Biochemist: How does a small helical protein grip a surface that mixes aromatic rings with amides, hydroxyls and acids? Our target is a peptidoglycan binding domain-containing protein from Streptomycetaceae.

The target sequence is: MSNKKAKSVLVGAAAGMALVLGAGTASANPGAAYIGYGHVTSGTPVWCVQQMLNYIAGQRHPGPPAPAALNLDSSFGPATYNMVVWLQTAYNSQSGVTRLDVDGDVGPATGSVILSWAQRDYYQDYCKAYVPSYS

The starting minibinder is: MSEEERRAIEASLSPEQRKLHPALFDRFIEAKKAEGPVTQEEGLALFDRALRLVAEDPDAARALYERLQ

Predicted complex (target, then binder):
């Protein structure tokens, strides 16, 4: 039993161990991994992006003001695209970060940022199974 | 519903109920979309409604899921 340096506590890393199945659908299924035009455009993954982006927009954040809050309709359309672009732009406005592609797609890099910035949103814990991320 | 109540309910779900909640919730969202926009407040309320039904009466939740095709 190696000593746990408390870094990350429990974390999602632990999740990689057990329940894959309930969460295994969050793994990289090629057609479902990315959320955005040409990828997953409907359903719970999109709802989760919409909810967490609304949460993030209501918090203190870097970069420009957020667009209007999204309807939570589980449909990836122009408003959701613009909000993802906003999130990518806001993240990139910080010095010293590894920049995101500003493409309106939620792949693992953008998904990791969304999950990190929505960490205090109640729905984040539910949603992390549906949004691609590095872990 | 409060965040504390939601967490307590989610912690009590069986694996089967945990799968059923997002499935039913998605059907609730789709049904609401057919009638008009789904605002943020409405989307959050549908999340809670599906969660409560799945927890309190999973057989009824499954039956409703099948009916809302």
């Amino acid at each position: 039993m190696s000593n746990k340096k408390a870094k990350s506590v429990l974390v999602g890393a632990a999740a990689g161990m057990a329940l894959v199945l309930g969460a295994g659908t969050a793994s990289a299924n090629p057609g479902a991994a990315y959320i955005g035009y040409g990828h997953v455009t409907s359903g719970t993954p999109v709802w989760c992006v919409q909810q967490m982006l609304n949460y993030i927009a209501g918090q203190r954040h870097p970069g420009p003001p957020a667009p209007a809050a999204l309807n939570l309709d589980s449909s990836f359309g122009p408003a959701t695209y613009n909000m993802v672009v906003w999130l990518q732009t806001a993240y990139n406005s910080q010095s010293g970060v590894t920049r995101l592609d500003v493409d309106g797609d939620v792949g693992p890099a953008t998904g990791s940022v969304i999950l990190s910035w929505a960490q205090r949103d109640y729905y984040q814990d539910y949603c992390k199974a549906y949004v691609p991320s590095y872990s | 519903m409060s965040e504390e109540e939601r967490r307590a309910i989610e912690a009590s779900l069986s694996p089967e109920q945990r799968k059923l909640h997002p499935a039913l919730f998605d059907r609730f969202i789709e049904a609401k979309k057919a009638e008009g926009p789904v605002t943020q407040e409405e989307g959050l309320a549908l999340f809670d409604r599906a969660l409560r039904l799945v927890a309190e009466d999973p057989d009824a939740a499954r039956a409703l899921y099948e009916r809302l095709q």

Structural biologist: It has to cover the rings without stranding polar groups away from water. The target's helices present Trp47, Tyr122, Tyr123 and Tyr126, and a loop offers Leu72 and Asp73. All the structures and outcomes here are computed predictions for the interface, not measurements.

Biochemist: Take the starting binder as the parent. What happens with E3I and I29F?

Structural biologist: Predicted binding is greatly reduced. Binder Glu3 lies against target Tyr122, and binder Ile29 against target Asp73. The variant cannot be placed reliably, and I can't separate the two changes.

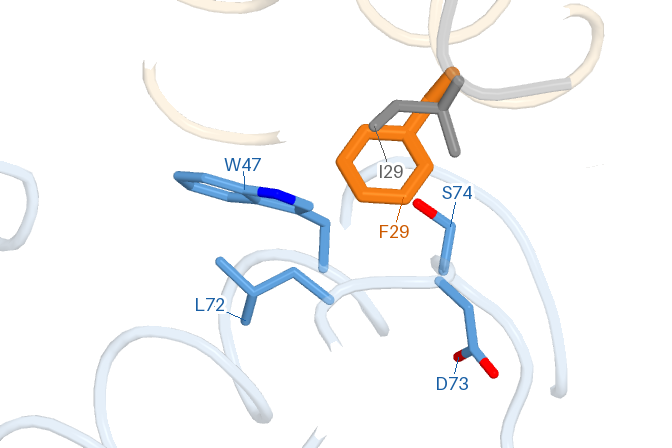
I29F near target Trp47, Leu72, Asp73 and Ser74, with the old side chain gray, the new one orange and target residues blue. In every panel, a dashed line is a polar contact in that particular model; the description keeps to bonds found in a majority of the models.

Biochemist: And R7F, in the first helix?

Structural biologist: It scores far below the parent, with no dependable placement. Binder Arg7 rests on target Tyr122. A phenyl ring could in principle do that too, so arginine's charge or flexibility may matter.

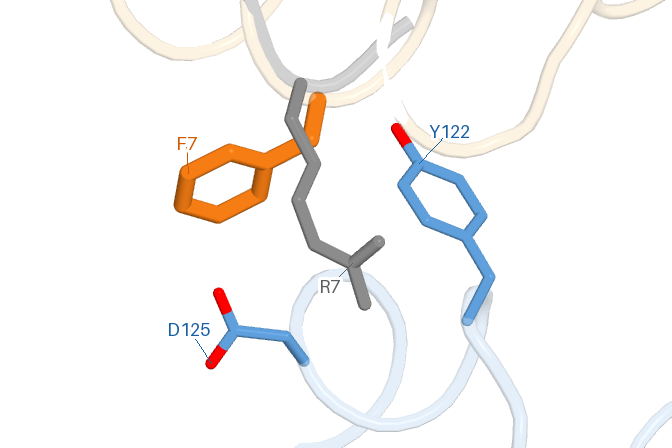
R7F with target Tyr122 and Asp125.

Biochemist: What about Q40W, in the third helix?

Structural biologist: Predicted binding is improved, and this becomes the parent. Binder Gln40 touches target Asn54 and Leu72. Tryptophan keeps both, adds Ala69 and hydrogen-bonds to Gln51. An indole offers a broad face and an NH donor, which plausibly suits this partly polar patch. Elsewhere, binder Arg7 gains a salt bridge to target Asp125, and binder Leu44 now meets target Gln51.

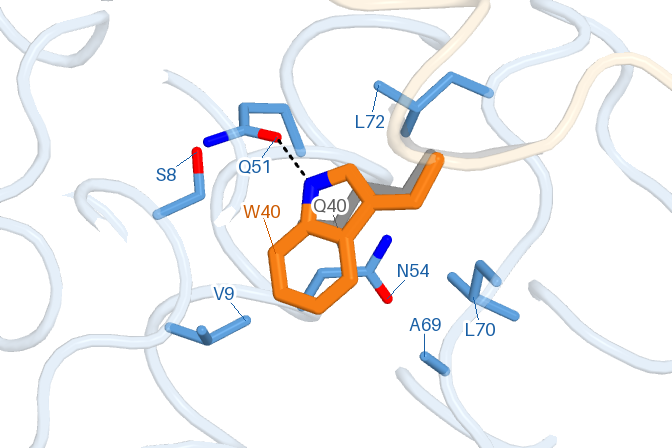
Q40W among target Gln51, Asn54, Ala69 and Leu72.

Biochemist: With Trp40 in place, how do M1R and D48N fare?

Structural biologist: Computed binding goes down sharply, and the variant's position is uncertain. Binder Met1 has no lasting target contact, and binder Asp48 only grazes target Tyr123. Both changes make the binder more positive, but the contacts don't explain the loss.

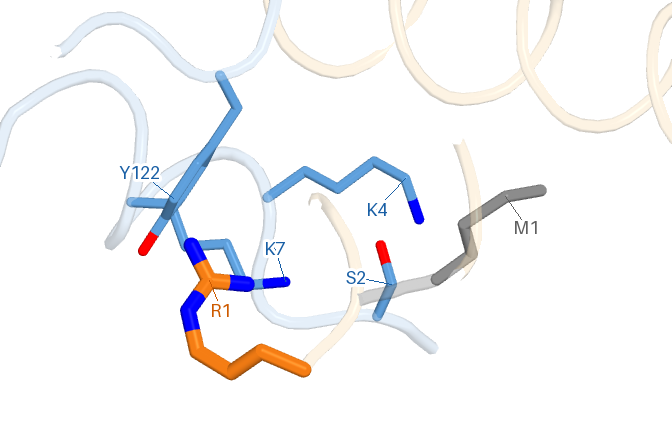
M1R with target Ser2, Lys4, Lys7 and Tyr122.

Biochemist: Suppose we add rings with T39F and L44Y?

Structural biologist: The pair is computed to be strongly unfavorable, with no trustworthy arrangement. Binder Thr39 skims target Asn71 and Leu72, while binder Leu44 nestles among target Trp47, Gln51, Leu72 and Tyr123. Tyrosine might crowd that space, though Phe39 could also be responsible.

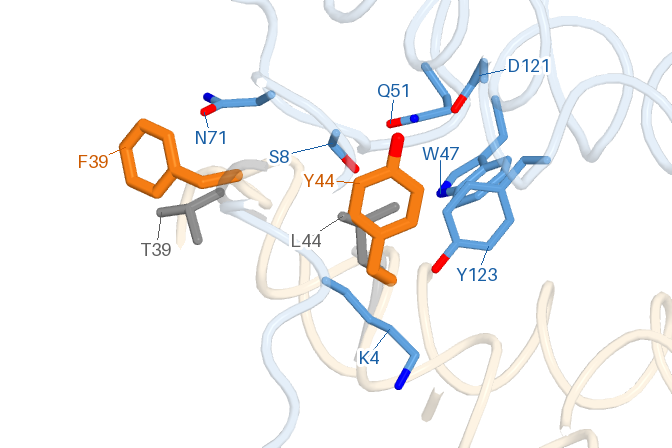
L44Y and T39F near target Trp47, Gln51, Asn71 and Tyr123.

Biochemist: What does H21Q do in the second helix?

Structural biologist: Predicted binding is reduced by a wide margin. In the parent, binder His21 lies against target Tyr126 and hydrogen-bonds to it. Glutamine can form hydrogen bonds but has no ring, so I suspect ring contact counts, although the variant can't be placed well enough to tell.

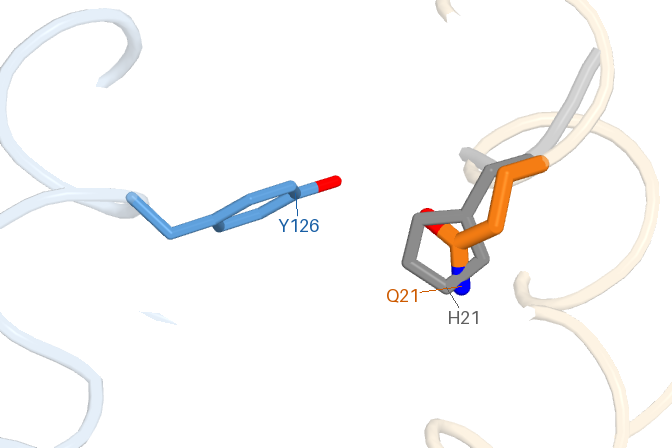
H21Q beside target Tyr126.

Biochemist: And H21A together with F47L?

Structural biologist: That variant scores far below the parent and finds no convincing fit. Binder Phe47 touches target Trp47, Tyr123 and Tyr126. The changes remove both binder rings next to Tyr126, a plausible cost that I can't divide between them.

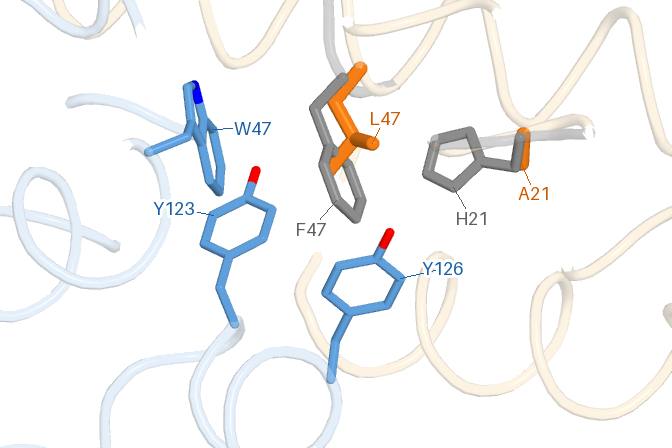
F47L and H21A with target Trp47, Tyr123 and Tyr126.

Biochemist: In the binder's loop, what about P37L and V38A?

Structural biologist: Computed binding goes down steeply, leaving the placement unresolved. Binder Pro37 brushes target Asn71. Binder Val38 sits against target Leu72 and Asp73, with a backbone-to-backbone hydrogen bond to Leu72. Losing proline's rigidity or valine's bulk could unsettle that pairing.

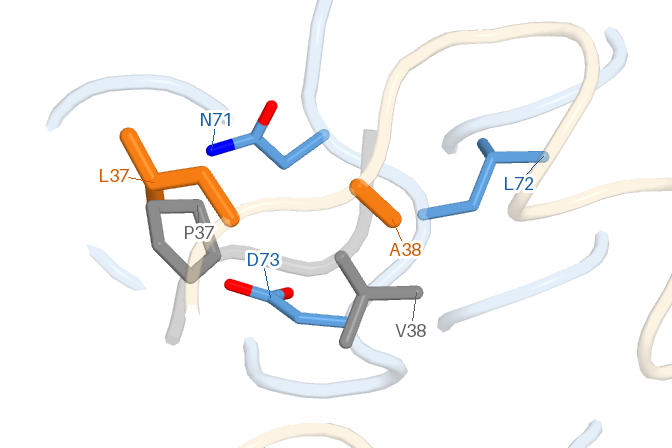
V38A and P37L along target Asn71, Leu72 and Asp73.

Biochemist: What does D48N do alone?

Structural biologist: It is computed to be very unfavorable. Binder Asn48 gains a hydrogen bond to target Tyr123, which aspartate only grazes, but the binder shifts and its Leu44 loses target Gln51. The new bond apparently doesn't make up for the altered fit or lost charge. This change could also account for the result with M1R.

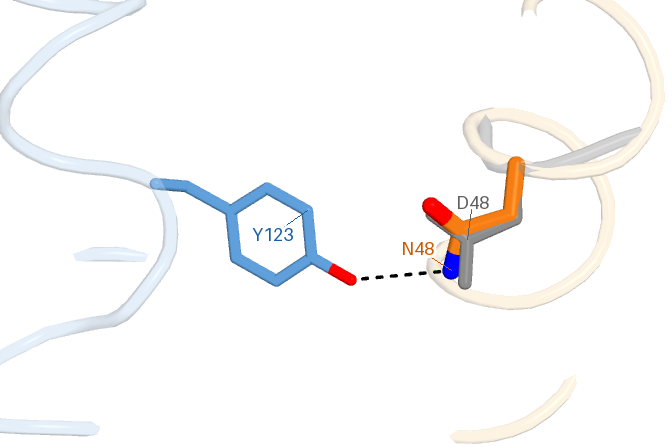
D48N beside target Tyr123.

Biochemist: And M1I?

Structural biologist: Predicted binding is essentially unchanged, so the parent stays. The binder moves, but neither methionine nor isoleucine holds a target contact. One exposed hydrophobic side chain seems as good as the other.

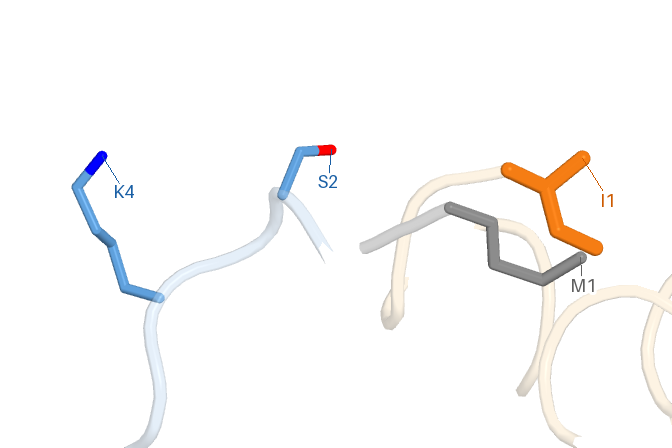
M1I with target Ser2 and Lys4.

Biochemist: K33R keeps the charge. How does it score?

Structural biologist: Far below the parent, and without a reliable position. Binder Lys33 lies against target Asp73. Arginine's wider, flat tip may fit this loop less well than lysine's compact amine.

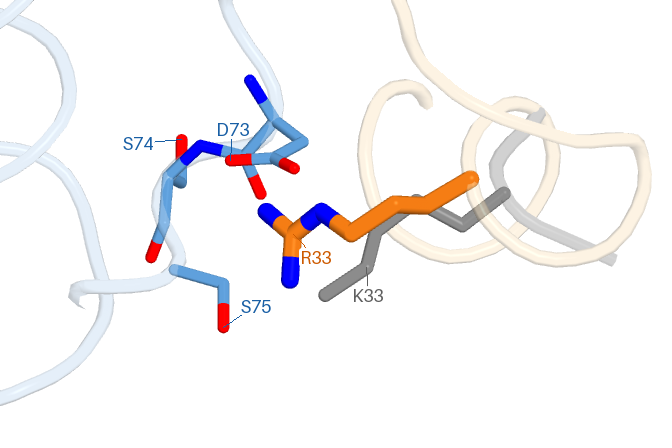
K33R near target Asp73, Ser74 and Ser75.

Biochemist: V38T keeps the shape. What happens?

Structural biologist: Predicted binding is heavily reduced. Binder Thr38 retains the backbone bond to target Leu72 and contact with Leu72 and Asp73, yet the binder shifts and its Leu44 loses target Gln51. A hydroxyl may be a poor substitute for a methyl beside the target's leucine.

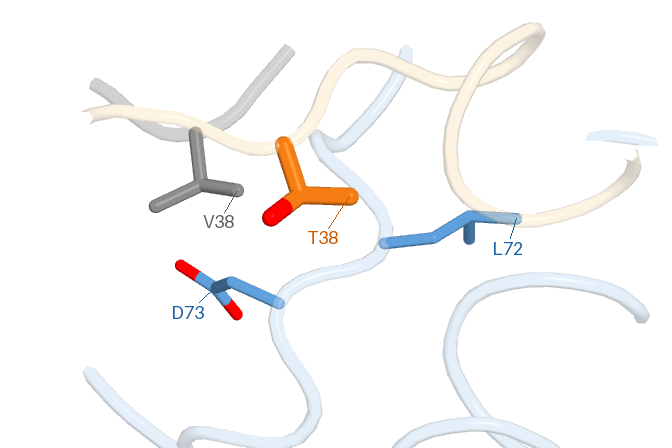
V38T with target Leu72 and Asp73.

Biochemist: What about combining L44Y and D48N?

Structural biologist: Computed binding goes far down, with no credible placement. Binder Leu44 and Asp48 both border target Tyr123. Since D48N alone is already costly, this says little about tyrosine itself.

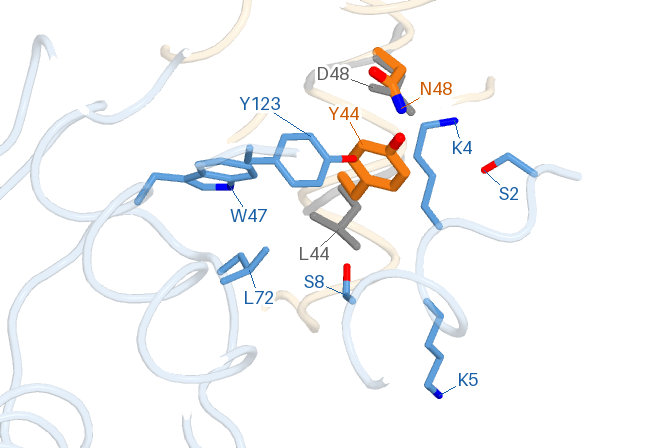
L44Y and D48N near target Trp47, Leu72 and Tyr123.

Biochemist: And M1T with L44S?

Structural biologist: Together they are computed to be highly unfavorable, and the docking is uncertain. Serine at binder position 44 would give up most of leucine's nonpolar contact with target Trp47, Leu72 and Tyr123. That is a reasonable suspect, but the effect of binder Thr1 isn't separated from it.

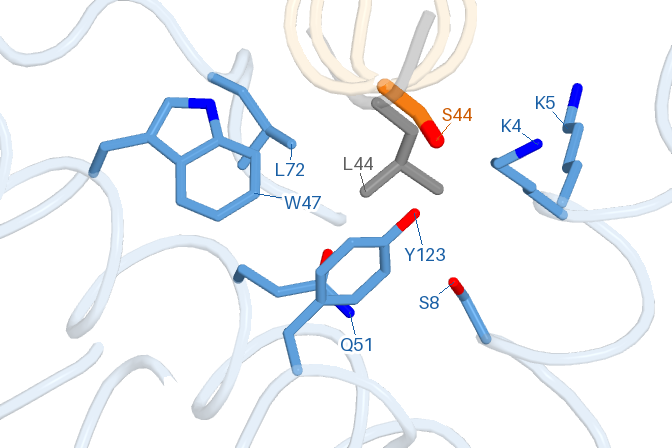
L44S among target Trp47, Gln51, Leu72 and Tyr123.

Biochemist: How about M1D with H21W?

Structural biologist: This variant scores above the parent and replaces it. Binder Trp21 still lies against target Tyr126, though without histidine's hydrogen bond, and its larger ring may compensate. Binder Asp1, like methionine, has no persistent contact. The binder repositions, bringing its Ile29 against target Trp47. This comparison alone can't credit either change.

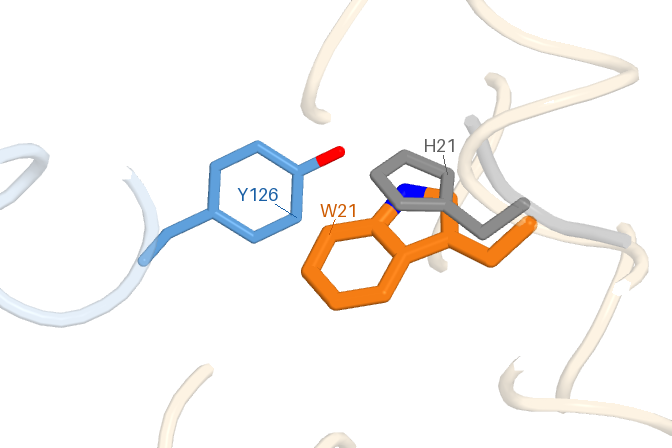
H21W beside target Tyr126.

Biochemist: Then what does D1M do, with Trp21 and Trp40 kept?

Structural biologist: Predicted binding is greatly reduced, so Asp1 matters in this background. Neither residue holds on to the target, but with methionine the binder shifts, and its Arg7 contact and Glu10 hydrogen bond with target Tyr122 disappear. Aspartate might stabilize the start of the first helix or act through its charge. Direct contacts don't explain it.

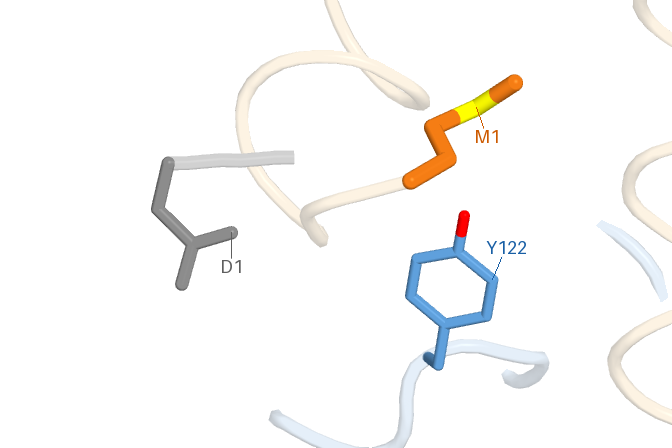
D1M with target Tyr122.

Biochemist: Back on the Asp1 parent, what about A31Q?

Structural biologist: It scores far below the parent, and no placement is dependable. Binder Ala31 has no regular target contact, so the interface offers no explanation. An effect on the binder's own fold is possible.

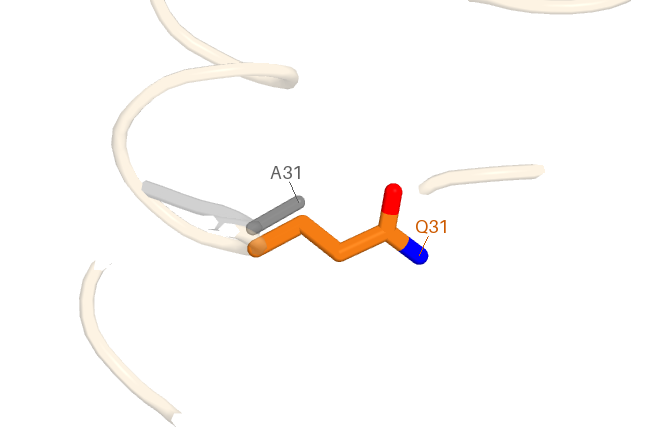
A31Q, with no target residue close enough to be drawn.

Biochemist: And V38L?

Structural biologist: Computed binding goes down markedly. Binder Leu38 still touches target Leu72 and Asp73, but the binder shifts and the backbone bond to Leu72 is lost. Taken with threonine, this suggests the position needs both valine's compact shape and its nonpolar character.

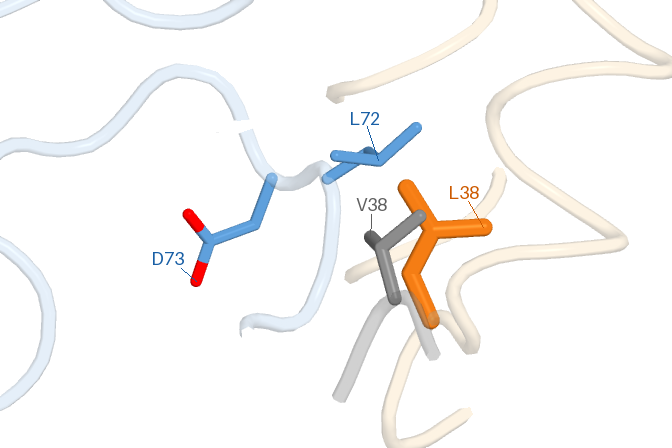
V38L with target Leu72 and Asp73.

Biochemist: What is the effect of E10Q?

Structural biologist: The change is computed to be strongly unfavorable, and the variant can't be placed with confidence. Binder Glu10 hydrogen-bonds to target Tyr122. A neutral amide is generally a weaker acceptor than a carboxylate, which may loosen that link.

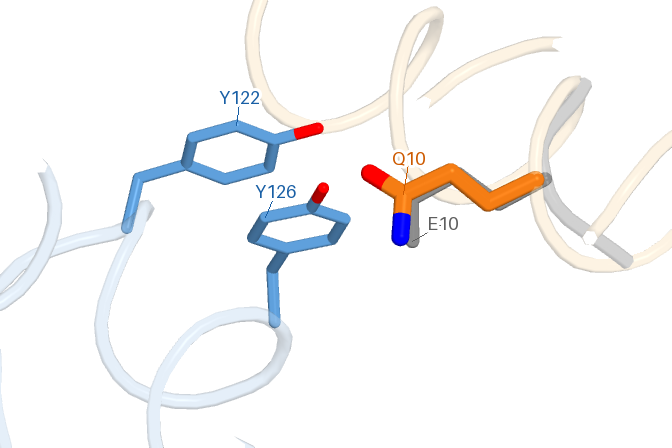
E10Q with target Tyr122 and Tyr126.

Biochemist: Which design comes out best overall?

Structural biologist: The one carrying M1D, H21W and Q40W. It scores far above the start, and its interface is predicted with confidence.

Its sequence is: DSEEERRAIEASLSPEQRKLWPALFDRFIEAKKAEGPVTWEEGLALFDRALRLVAEDPDAARALYERLQ

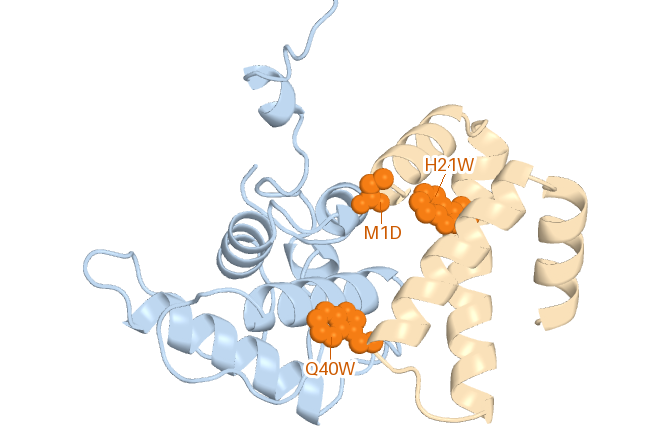
The final complex, with the target pale blue, the binder pale orange and side chains that differ from the start as orange spheres.

Biochemist: So what does this target want from a binder?

Structural biologist: The predictions favor a hydrophobic center with well-matched polar edges. Binder Phe25, Ile29, Leu44 and Phe47 cover target Trp47, with the last two also reaching Tyr123, though none of the four is tested alone. Tryptophan is favored at binder position 40, where it spans target Ala69 and Leu72 and bonds to Gln51. Binder position 21 seems to want an aromatic ring against target Tyr126.

Along the target's Leu72 and Asp73 loop, the predictions favor binder Val38, with its backbone hydrogen bond, and Lys33. At the other edge they favor binder Arg7, paired with target Asp125, and Glu10, bonded to target Tyr122. They also prefer Asp1, Ala31 and Asp48 in the binder, despite little or no contact.

What they disfavor is swapping the binder's acids at 10 and 48 for amides, replacing Arg7 with phenylalanine, or assuming that a similar residue will do at 33 or 38. Here even a conservative change, or one that adds a hydrogen bond, can sharply reduce predicted binding.